# Reading a nanobody interface, mutant by mutant

The target is a helix-turn-helix protein from Sphingobacteriaceae, and the binder is a nanobody.

Target sequence: MEDLLNVKTKNVAGNIRKIREYRDYTQDYLAAKLKISQNAYSKIELGYSKLTVDRLFQIAAILEVQVTHFLTMNHNDLIKIIAEDENRQAKAV

Starting nanobody: QVQLVETGGGLVQPGGSLKLSCAASGSIYIPNLMGWYRQAPGKQRELVATMNSYGMYISEDSVKGRFTISRDNAKNTVYLQMNSLKPEDTAVYYCNAVNSRGGMREYWGQGTQVTVSS

Here is the predicted structure of the unmutated complex.
């Protein structure tokens, strides 16, 4: 029986994976930025390893997602917010 | 088509400071990430710091407290304020920018030499 904390941890891991895929970043690219192996990074996305707060902020920086959104939103809504923000940025320079 | 133009490198004494600057031109999007890598002779290129368009950043442990990354999105420019420089900071510093809209694209500057020596 999983507790509520384990369910939320797996949801965050799934959000990380979906947003990485949305941005077309490879797992190896994320792993290199975090200075960990690709295998270690893959376990983060599968929910198999504990995710420290520091690590979550680092991933959020790379993926350009607020940590609060990773914790509270499903990936479809999160992708909508990201897509809206990218449309605003498309009017820049 | 994107061009990264770096300035601010040079020779400085230990304990000194330099500010690197890099402007991205030709981009129609604000880069998702802008930052700095460095490569010392005989070593692999390593991340120094990178900042997303919201101002969140990652920096290498060895430079924390000494180097400060910042960005001006209106100018598509990233900066690296380097304080308390040490001989081991000697390297070619490369500007890096990443756009992920419509597929990941990564861009590199030509590099600027930073030399910390007496």
């Amino acid at each position: 029986m999983e507790d509520l904390l384990n369910v939320k941890t797996k949801n965050v891991a799934g959000n990380i994976r979906k947003i990485r895929e949305y941005r077309d970043y490879t797992q190896d690219y994320l792993a290199a930025k975090l200075k960990i192996s690709q295998n270690a990074y893959s376990k983060i996305e599968l929910g198999y390893s504990k995710l420290t707060v520091d690590r979550l902020f680092q991933i959020a920086a790379i993926l350009e997602v607020q940590v609060t959104h990773f914790l509270t939103m499903n990936h479809n809504d999160l992708i909508k917010i990201i897509a809206e923000d990218e449309n605003r940025q498309a009017k820049a320079v | 088509q994107v061009q990264l133009v770096e300035t601010g490198g040079g020779l400085v004494q230990p304990g000194g400071s330099l500010k690197l600057s890099c402007a991205a031109s030709g981009s129609i999007y604000i880069p998702n990430l802008m930052g700095w890598y460095r490569q010392a002779p005989g070593k692999q290129r390593e991340l120094v710091a990178t900042m997303n368009s919201y101002g969140m950043y990652i920096s290498e442990d060895s430079v924390k407290g000494r180097f400060t990354i910042s960005r001006d999105n209106a100018k598509n420019t990233v900066y690296l304020q380097m304080n308390s420089l040490k001989p081991e900071d000697t390297a070619v510093y490369y500007c890096n920018a990443v756009n992920s809209r419509g597929g990941m694209r990564e861009y590199w500057g030509q590099g600027t030499q930073v030399t910390v020596s007496s």

The site spans several target helices and loops. It offers aromatic rings (Tyr25, Tyr29), a small nonpolar patch (Ala60, Ala61, Ile62), acids (Glu64, Asp85, Glu86) and bases (Arg23, Lys33, Lys35).

Every structure and effect described here is a computer prediction, not a measurement. Each mutant is built on and compared with the baseline, the best design so far. Mutations are always in the nanobody, which is numbered sequentially, and its binding loops are called CDR1, CDR2 and CDR3.

## 1. Ser27Thr + Ile30Gly + Arg101His

Problem: In CDR1, Ser27 has no steady contact and Ile30 grazes target Gln89 and Ala92. Arg101 in CDR3 rests on target Glu86 and hydrogen-bonds to its backbone. What do these three mutations do?

Solution: Computed binding goes down, and no reliable bound arrangement emerges. Glycine may loosen CDR1, and histidine lacks arginine's reach, but the effects cannot be separated.

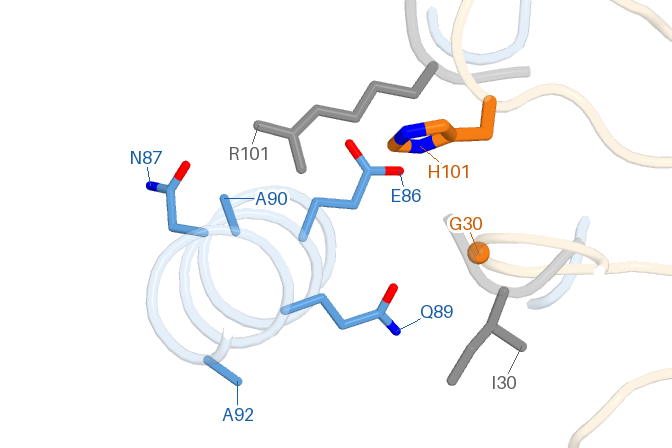
Arg101His and Ile30Gly near target Glu86, Gln89 and Ala92, with old side chains gray, new ones orange and target residues blue. These views use one predicted model apiece and draw its polar contacts as dashes; the text goes by what most predictions agree on, which may be fewer bonds.

## 2. Tyr54Arg + Arg101Tyr + Met104Tyr

Problem: Tyr54 in CDR2 lies against target Glu64 and Asp85, hydrogen-bonding to the latter. Arg101 meets target Glu86, and Met104 in CDR3 touches target Tyr25 and Tyr29. How does rearranging rings and charges play out?

Solution: The mutant is predicted to bind more weakly, with its placement uncertain. Arginine might suit the acids near position 54, but a rigid ring may fit less easily than flexible methionine at 104.

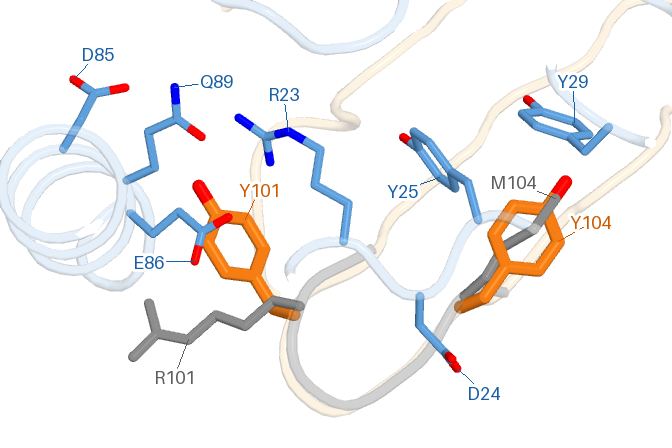
Met104Tyr and Arg101Tyr, overlaid on the baseline's pose, near target Tyr25, Tyr29 and Glu86.

## 3. Ser27Ile + Asn52Val + Ser100Thr

Problem: Ser27 has no regular partner. Asn52 in CDR2 touches target Ala61 and Glu64 and hydrogen-bonds to the Ala61 backbone. Ser100 in CDR3 contacts target Arg23 and Tyr25, hydrogen-bonding to the arginine. How do branched replacements fare?

Solution: Predicted affinity is lower, and the new contacts cannot be read reliably. Valine has no side-chain hydrogen bond to offer, so losing Asn52's link is one plausible cause.

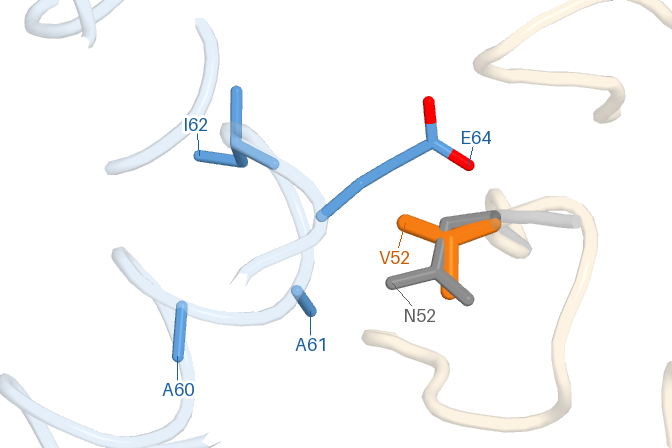
Asn52Val, superimposed on the baseline's pose, beside target Ala61 and Glu64.

## 4. Tyr29Phe + Ser100Tyr + Arg101Glu

Problem: The nanobody's Tyr29, in CDR1, leans on target Ala90. Ser100 sits against target Arg23 and Tyr25, and Arg101 against target Glu86. What follows from two aromatic substitutions and a charge reversal?

Solution: Together they are predicted to diminish binding, and the model finds no convincing fit. Glu101 could be repelled by target Glu86, while tyrosine may crowd position 100.

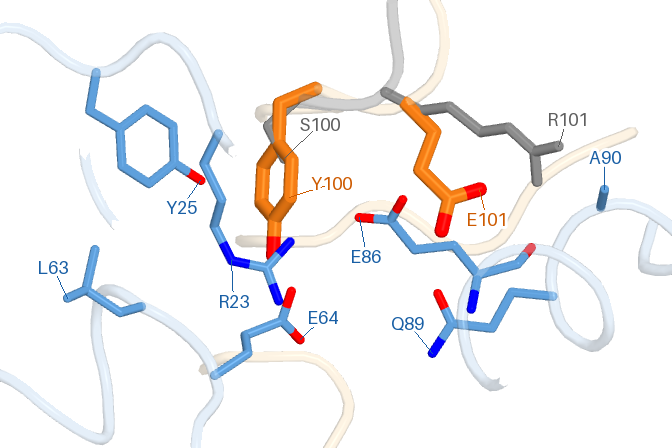
Ser100Tyr and Arg101Glu, laid onto the baseline's pose, near target Arg23, Tyr25 and Glu86.

## 5. Tyr54Glu + Ser100Val + Gly103Trp

Problem: Tyr54 contacts target Glu64 and Asp85, Ser100 hydrogen-bonds to target Arg23, and Gly103 in CDR3 just brushes target Asp24. Which way does binding move?

Solution: Computed binding goes down, with no trustworthy structure to inspect. An acid beside two target acids is a likely liability, and tryptophan may restrict a loop shape that glycine allows.

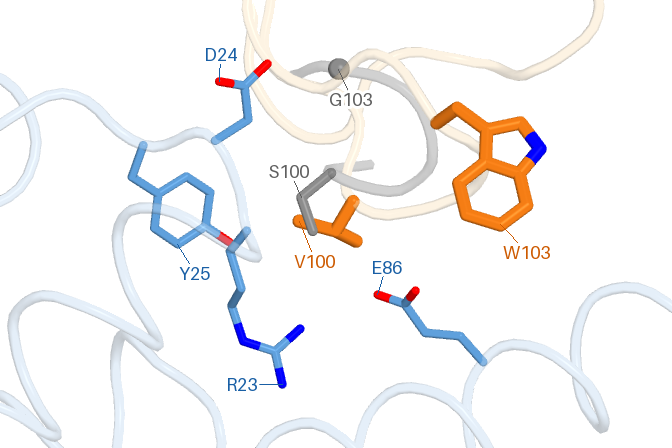
Ser100Val and Gly103Trp near target Arg23, Asp24 and Tyr25.

## 6. Ile28Leu + Asn32Tyr + Ser53Lys

Problem: Ile28 in CDR1 skims target Ala90 and Val93. Asn32 in CDR1 and Ser53 in CDR2 both hydrogen-bond to target Glu64, and Ser53 also bonds to target Gln89. What happens with larger side chains around this acid?

Solution: Predicted affinity is lower, and the binding geometry is unresolved. Lysine could complement target Glu64, but any benefit may be outweighed by swapping Asn32's compact amide for a ring.

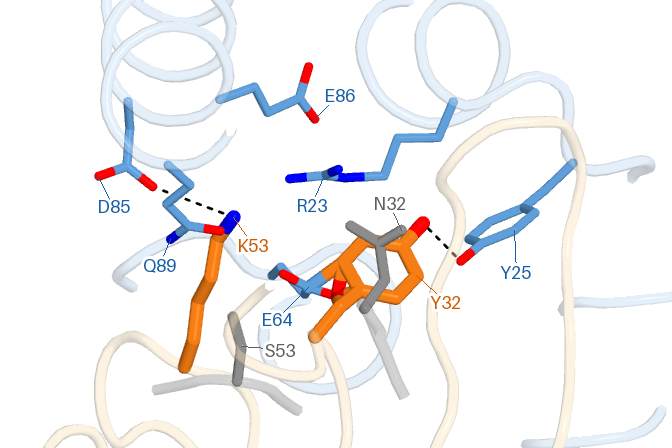
Asn32Tyr and Ser53Lys near target Glu64, Glu86 and Gln89.

## 7. Ile28Gln + Tyr54Asn + Ser100Val

Problem: Ile28 is at the fringe, by target Ala90 and Val93. Tyr54 covers target Glu64 and Asp85, and Ser100 meets target Arg23 and Tyr25. What is the effect of two amides and a valine?

Solution: This mutant is predicted to bind more weakly and has no dependable placement. Asparagine offers less surface than Tyr54, and branched valine may fit poorly at 100. The starting design remains the baseline.

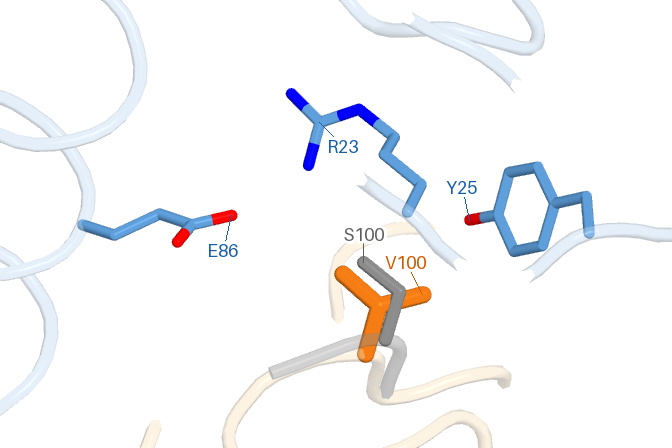
Ser100Val, overlaid on the baseline's pose, near target Arg23 and Tyr25.

## 8. Met56Gln

Problem: Met56 in CDR2 rests on target Ala60 and Ala61. What does a polar side chain of similar length do here?

Solution: It is predicted to boost binding, and Met56Gln joins the baseline. Gln56 keeps contact with target Ala61 but not Ala60. Asn52 stops packing against target Ala61, while framework Leu47 gains contact with target Lys33. These shifts do not clearly explain the gain, though an amide may suit the edge of the nonpolar patch, where polar backbone and water are close.

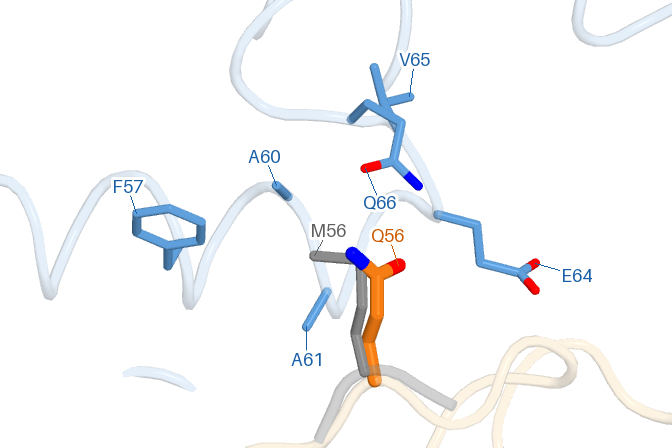
Met56Gln near target Ala60, Ala61 and Val65.

## 9. Tyr54His + Tyr57Trp + Val98Ile

Problem: Tyr54 touches target Glu64 and hydrogen-bonds to target Asp85. Tyr57 in CDR2 scarcely reaches target Ala61, and Val98 in CDR3 contacts target Tyr25. How do chemically related replacements fare?

Solution: Predicted affinity is much lower, and no credible complex forms in the model. Histidine may fall short of target Asp85, or the larger residues may crowd their neighbors. Every mutant that replaces Tyr54 has lost ground, though always with other mutations aboard.

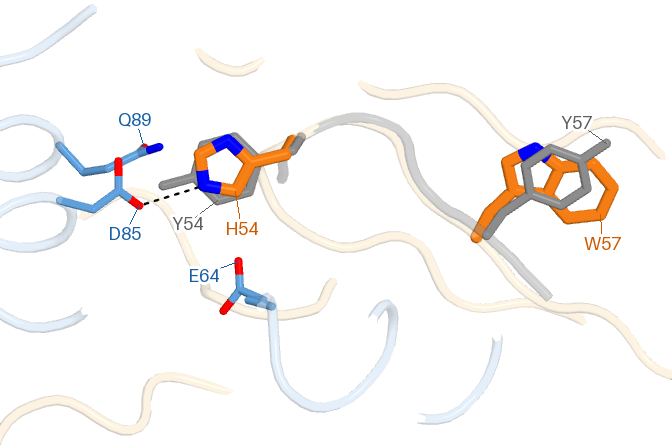
Tyr54His and Tyr57Trp, with target Glu64, Asp85 and Gln89.

## 10. Ile28Lys

Problem: In this baseline, Ile28 has no lasting contact with the target. Does a positive charge here matter?

Solution: Computed binding is essentially unchanged, so the baseline stays. Lys28 only grazes target Val93, consistent with a peripheral position that tolerates a charge.

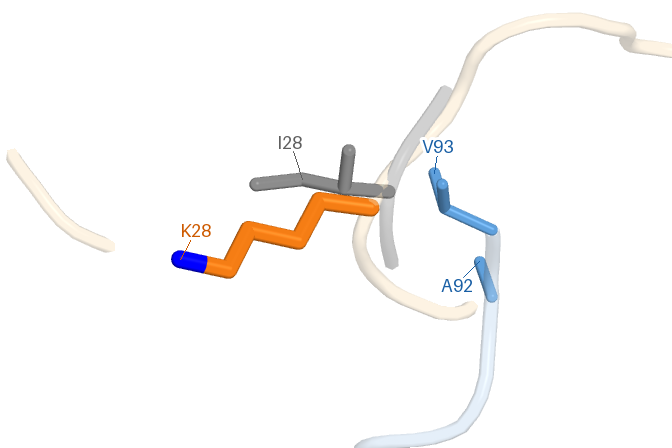
Ile28Lys near target Ala92 and Val93.

## 11. Ser53Arg + Ser100Ala

Problem: Ser53 hydrogen-bonds to target Glu64 through both backbone and side chain. Ser100 lies against target Arg23 and Tyr25. What comes of enlarging one serine and trimming the other?

Solution: The mutant is predicted to bind more tightly, and both mutations carry forward. Arg53 keeps the backbone bond and forms salt bridges with target Glu64 and Glu86, although it also approaches the like-charged target Arg23. Ala100 retains contact with target Tyr25. Elsewhere, Asn96 gains a hydrogen bond to target Lys33, and Met104 lets go of target Asp24. The paired salt bridges are an attractive explanation, but neither mutation is tested alone.

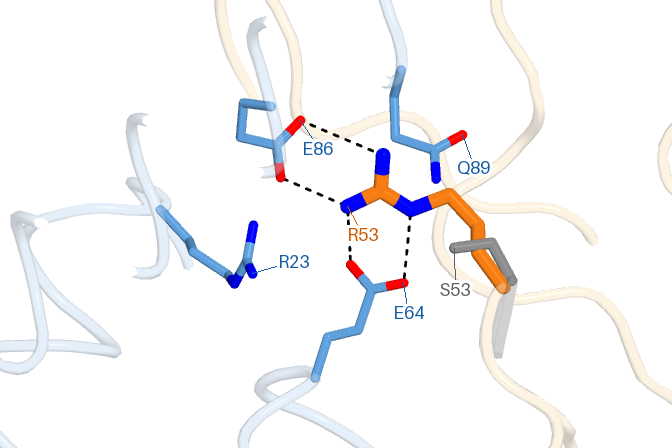
Ser53Arg among target Arg23, Glu64, Glu86 and Gln89.

## 12. Arg101Ser

Problem: Arg101 now makes a salt bridge with target Glu86 as well as a hydrogen bond to its backbone. What happens when serine takes its place?

Solution: Predicted affinity holds about level, and the baseline is kept. Ser101 has no steady contact, so those bonds apparently add little. Exposed salt bridges often barely repay the cost of shedding water, and Arg53 already pairs with the same acid.

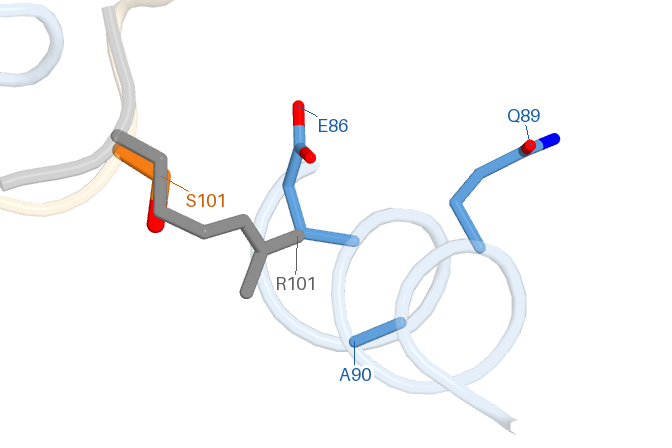
Arg101Ser near target Glu86, Gln89 and Ala90.

## 13. Ile28Lys + Pro31Phe + Tyr57Phe

Problem: Ile28 brushes target Val93, Pro31 in CDR1 has no steady partner, and Tyr57 grazes target Ala61. What do three peripheral mutations add up to?

Solution: Computed binding hardly moves, and none is adopted. Lys28 and Phe57 keep the same faint contacts, and Phe31 finds no partner. Arg101 loses its bond to the target Glu86 backbone, again at no evident cost.

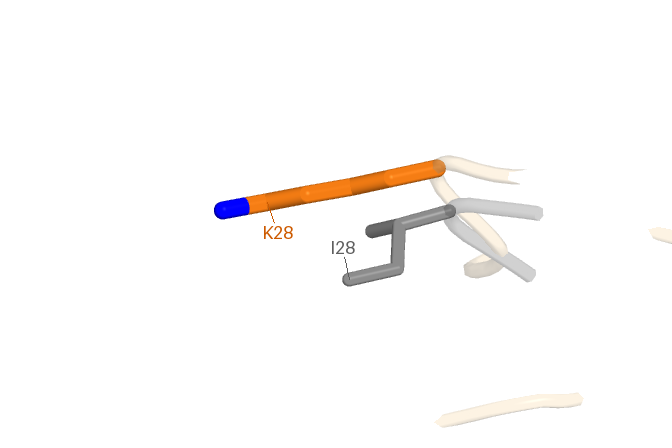
Ile28Lys, with no target residue close enough to be drawn.

## 14. Arg101Leu + Met104Trp

Problem: Arg101 pairs with target Glu86, and Met104 lies against target Tyr25 and Tyr29. How does a more hydrophobic CDR3 perform?

Solution: It is predicted to diminish binding sharply. Leu101 barely reaches target Glu86, Trp104 still touches both tyrosines, and Asn96 loses its hydrogen bond to target Lys33. Since serine is tolerated at 101, suspicion falls on tryptophan's bulk, though leucine beside an acid may carry its own penalty.

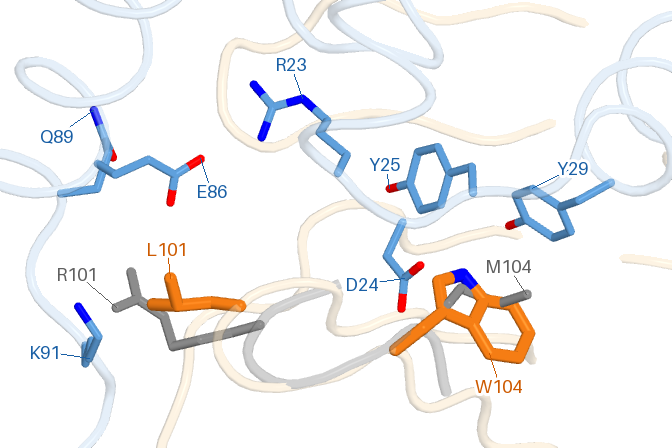
Met104Trp and Arg101Leu near target Tyr25, Tyr29 and Glu86.

## 15. Ile58Val + Glu106Lys

Problem: Ile58 in CDR2 packs against target Gln58 and Ile62. Glu106 in CDR3 lightly touches target Tyr29 and Lys33. What results from shortening one and reversing the other's charge?

Solution: Computed binding goes down steeply, leaving the nanobody's position uncertain. Lys106 could be repelled by target Lys33, and valine could loosen the packing. This mutant alone cannot apportion the loss.

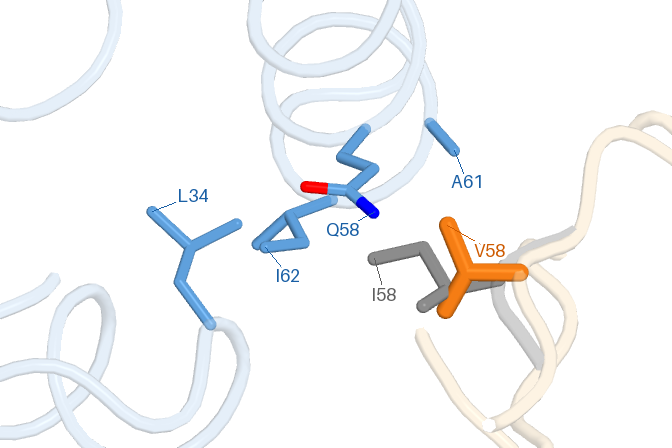
Ile58Val, superimposed on the baseline's pose, near target Gln58, Ala61 and Ile62.

## 16. Ile58Val

Problem: Ile58 contacts target Gln58 and Ile62. What does removing one carbon do by itself?

Solution: Predicted affinity is lower. Val58 keeps both partners, and Leu33 gains contact with target Tyr29, but the shorter side chain probably fills the space less well. The loss is smaller than in the previous mutant, which suggests that Glu106Lys does additional harm.

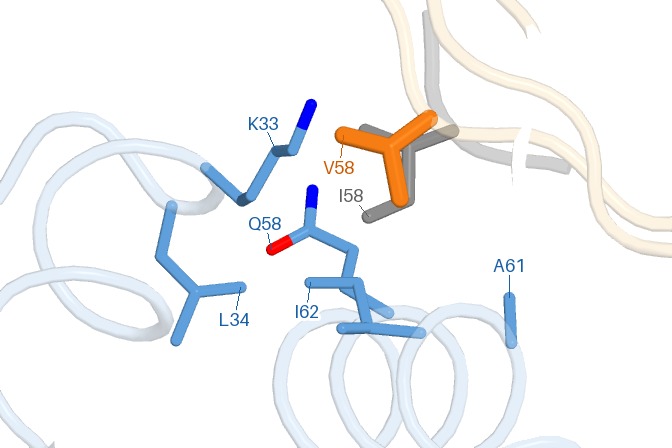
Ile58Val beside target Gln58, Ala61 and Ile62.

## 17. Asn52Gln + Ile58Gln + Val98Phe

Problem: Asn52 hydrogen-bonds to the target Ala61 backbone and touches target Glu64. Ile58 meets target Gln58 and Ile62, and Val98 contacts target Tyr25 and Tyr29. How do two glutamines and a ring fare?

Solution: The mutant is predicted to bind far more weakly, with no well-defined docking. A longer amide may overshoot at 52, a polar group may suit target Ile62 poorly, and phenylalanine may crowd the target tyrosines.

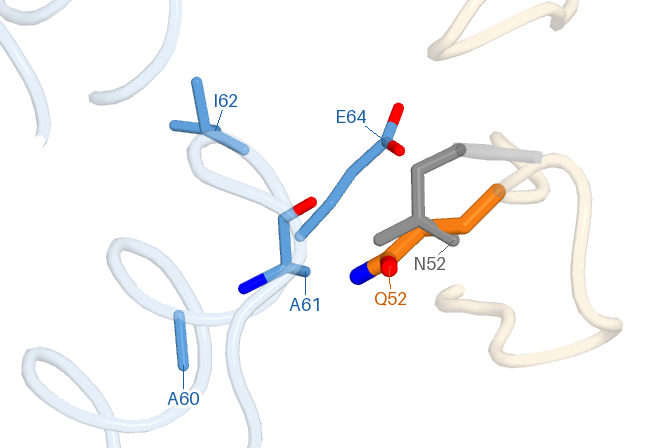
Asn52Gln near target Ala61, Ile62 and Glu64.

## 18. Ile28Lys + Pro31Phe + Asn99Leu

Problem: Ile28 skims target Val93, while Pro31 and CDR3's Asn99 have no steady target contact. What does this combination do?

Solution: Computed binding goes up, and all three mutations are kept. Lys28 grazes target Ala92, Phe31 and Leu99 have no regular partners, and Arg101 loses its bond to the target Glu86 backbone. The contacts do not explain the gain. Comparison with mutant 13 hints that Leu99 helps, perhaps by shaping CDR3, but the two also differ at position 57.

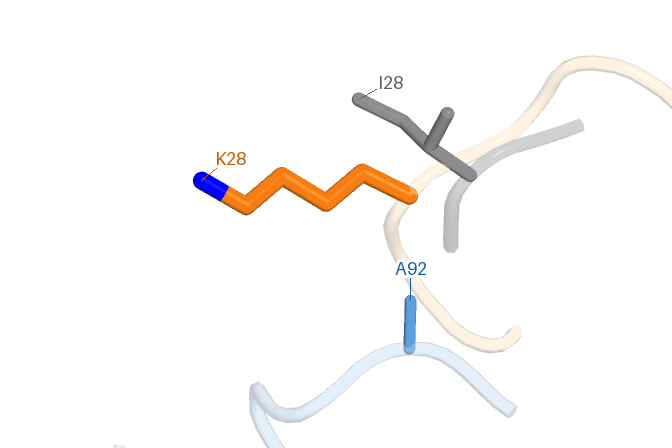
Ile28Lys near target Ala92.

## The resulting design

Mutant 18 is the best design overall, carrying Ile28Lys + Pro31Phe + Ser53Arg + Met56Gln + Asn99Leu + Ser100Ala. It is predicted to bind far more tightly than the starting nanobody, and its modelled interface is moderately confident.

Final nanobody: QVQLVETGGGLVQPGGSLKLSCAASGSKYIFNLMGWYRQAPGKQRELVATMNRYGQYISEDSVKGRFTISRDNAKNTVYLQMNSLKPEDTAVYYCNAVLARGGMREYWGQGTQVTVSS

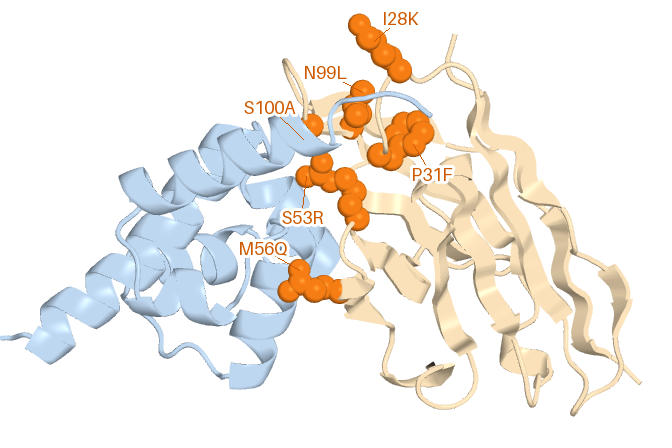
The whole final complex, with the target pale blue, the nanobody pale orange and side chains that differ from the start as orange spheres.

## What this target wants

The predictions favor hydrogen-bond donors and positive charge around target Glu64 and Glu86, supplied by nanobody Asn32 and Arg53, with Tyr54's ring alongside. At the nonpolar patch, they favor Leu33 and a full-length Ile58 against target Ile62. Polar residues border that patch: Asn52 bonds to the target Ala61 backbone and, in the final model, Gln56 bonds to that of target Val65.

Target Tyr25 and Tyr29 appear to suit small or flexible nonpolar side chains, namely nanobody Val98, Ala100 and Met104. The framework also takes part, with Tyr37 and Leu47 meeting target Lys33, and Glu46 and Glu60 pairing with target Lys35. Nanobody positions 28 and 101 allow some latitude.

The predictions argue against shortening nanobody Ile58 or placing a positive charge at 106. Less firmly, because the evidence comes from combined mutations, they discourage replacing Asn52 or Tyr54, adding acids beside the target's acids, and putting bulky rings at 98, 100 or 104.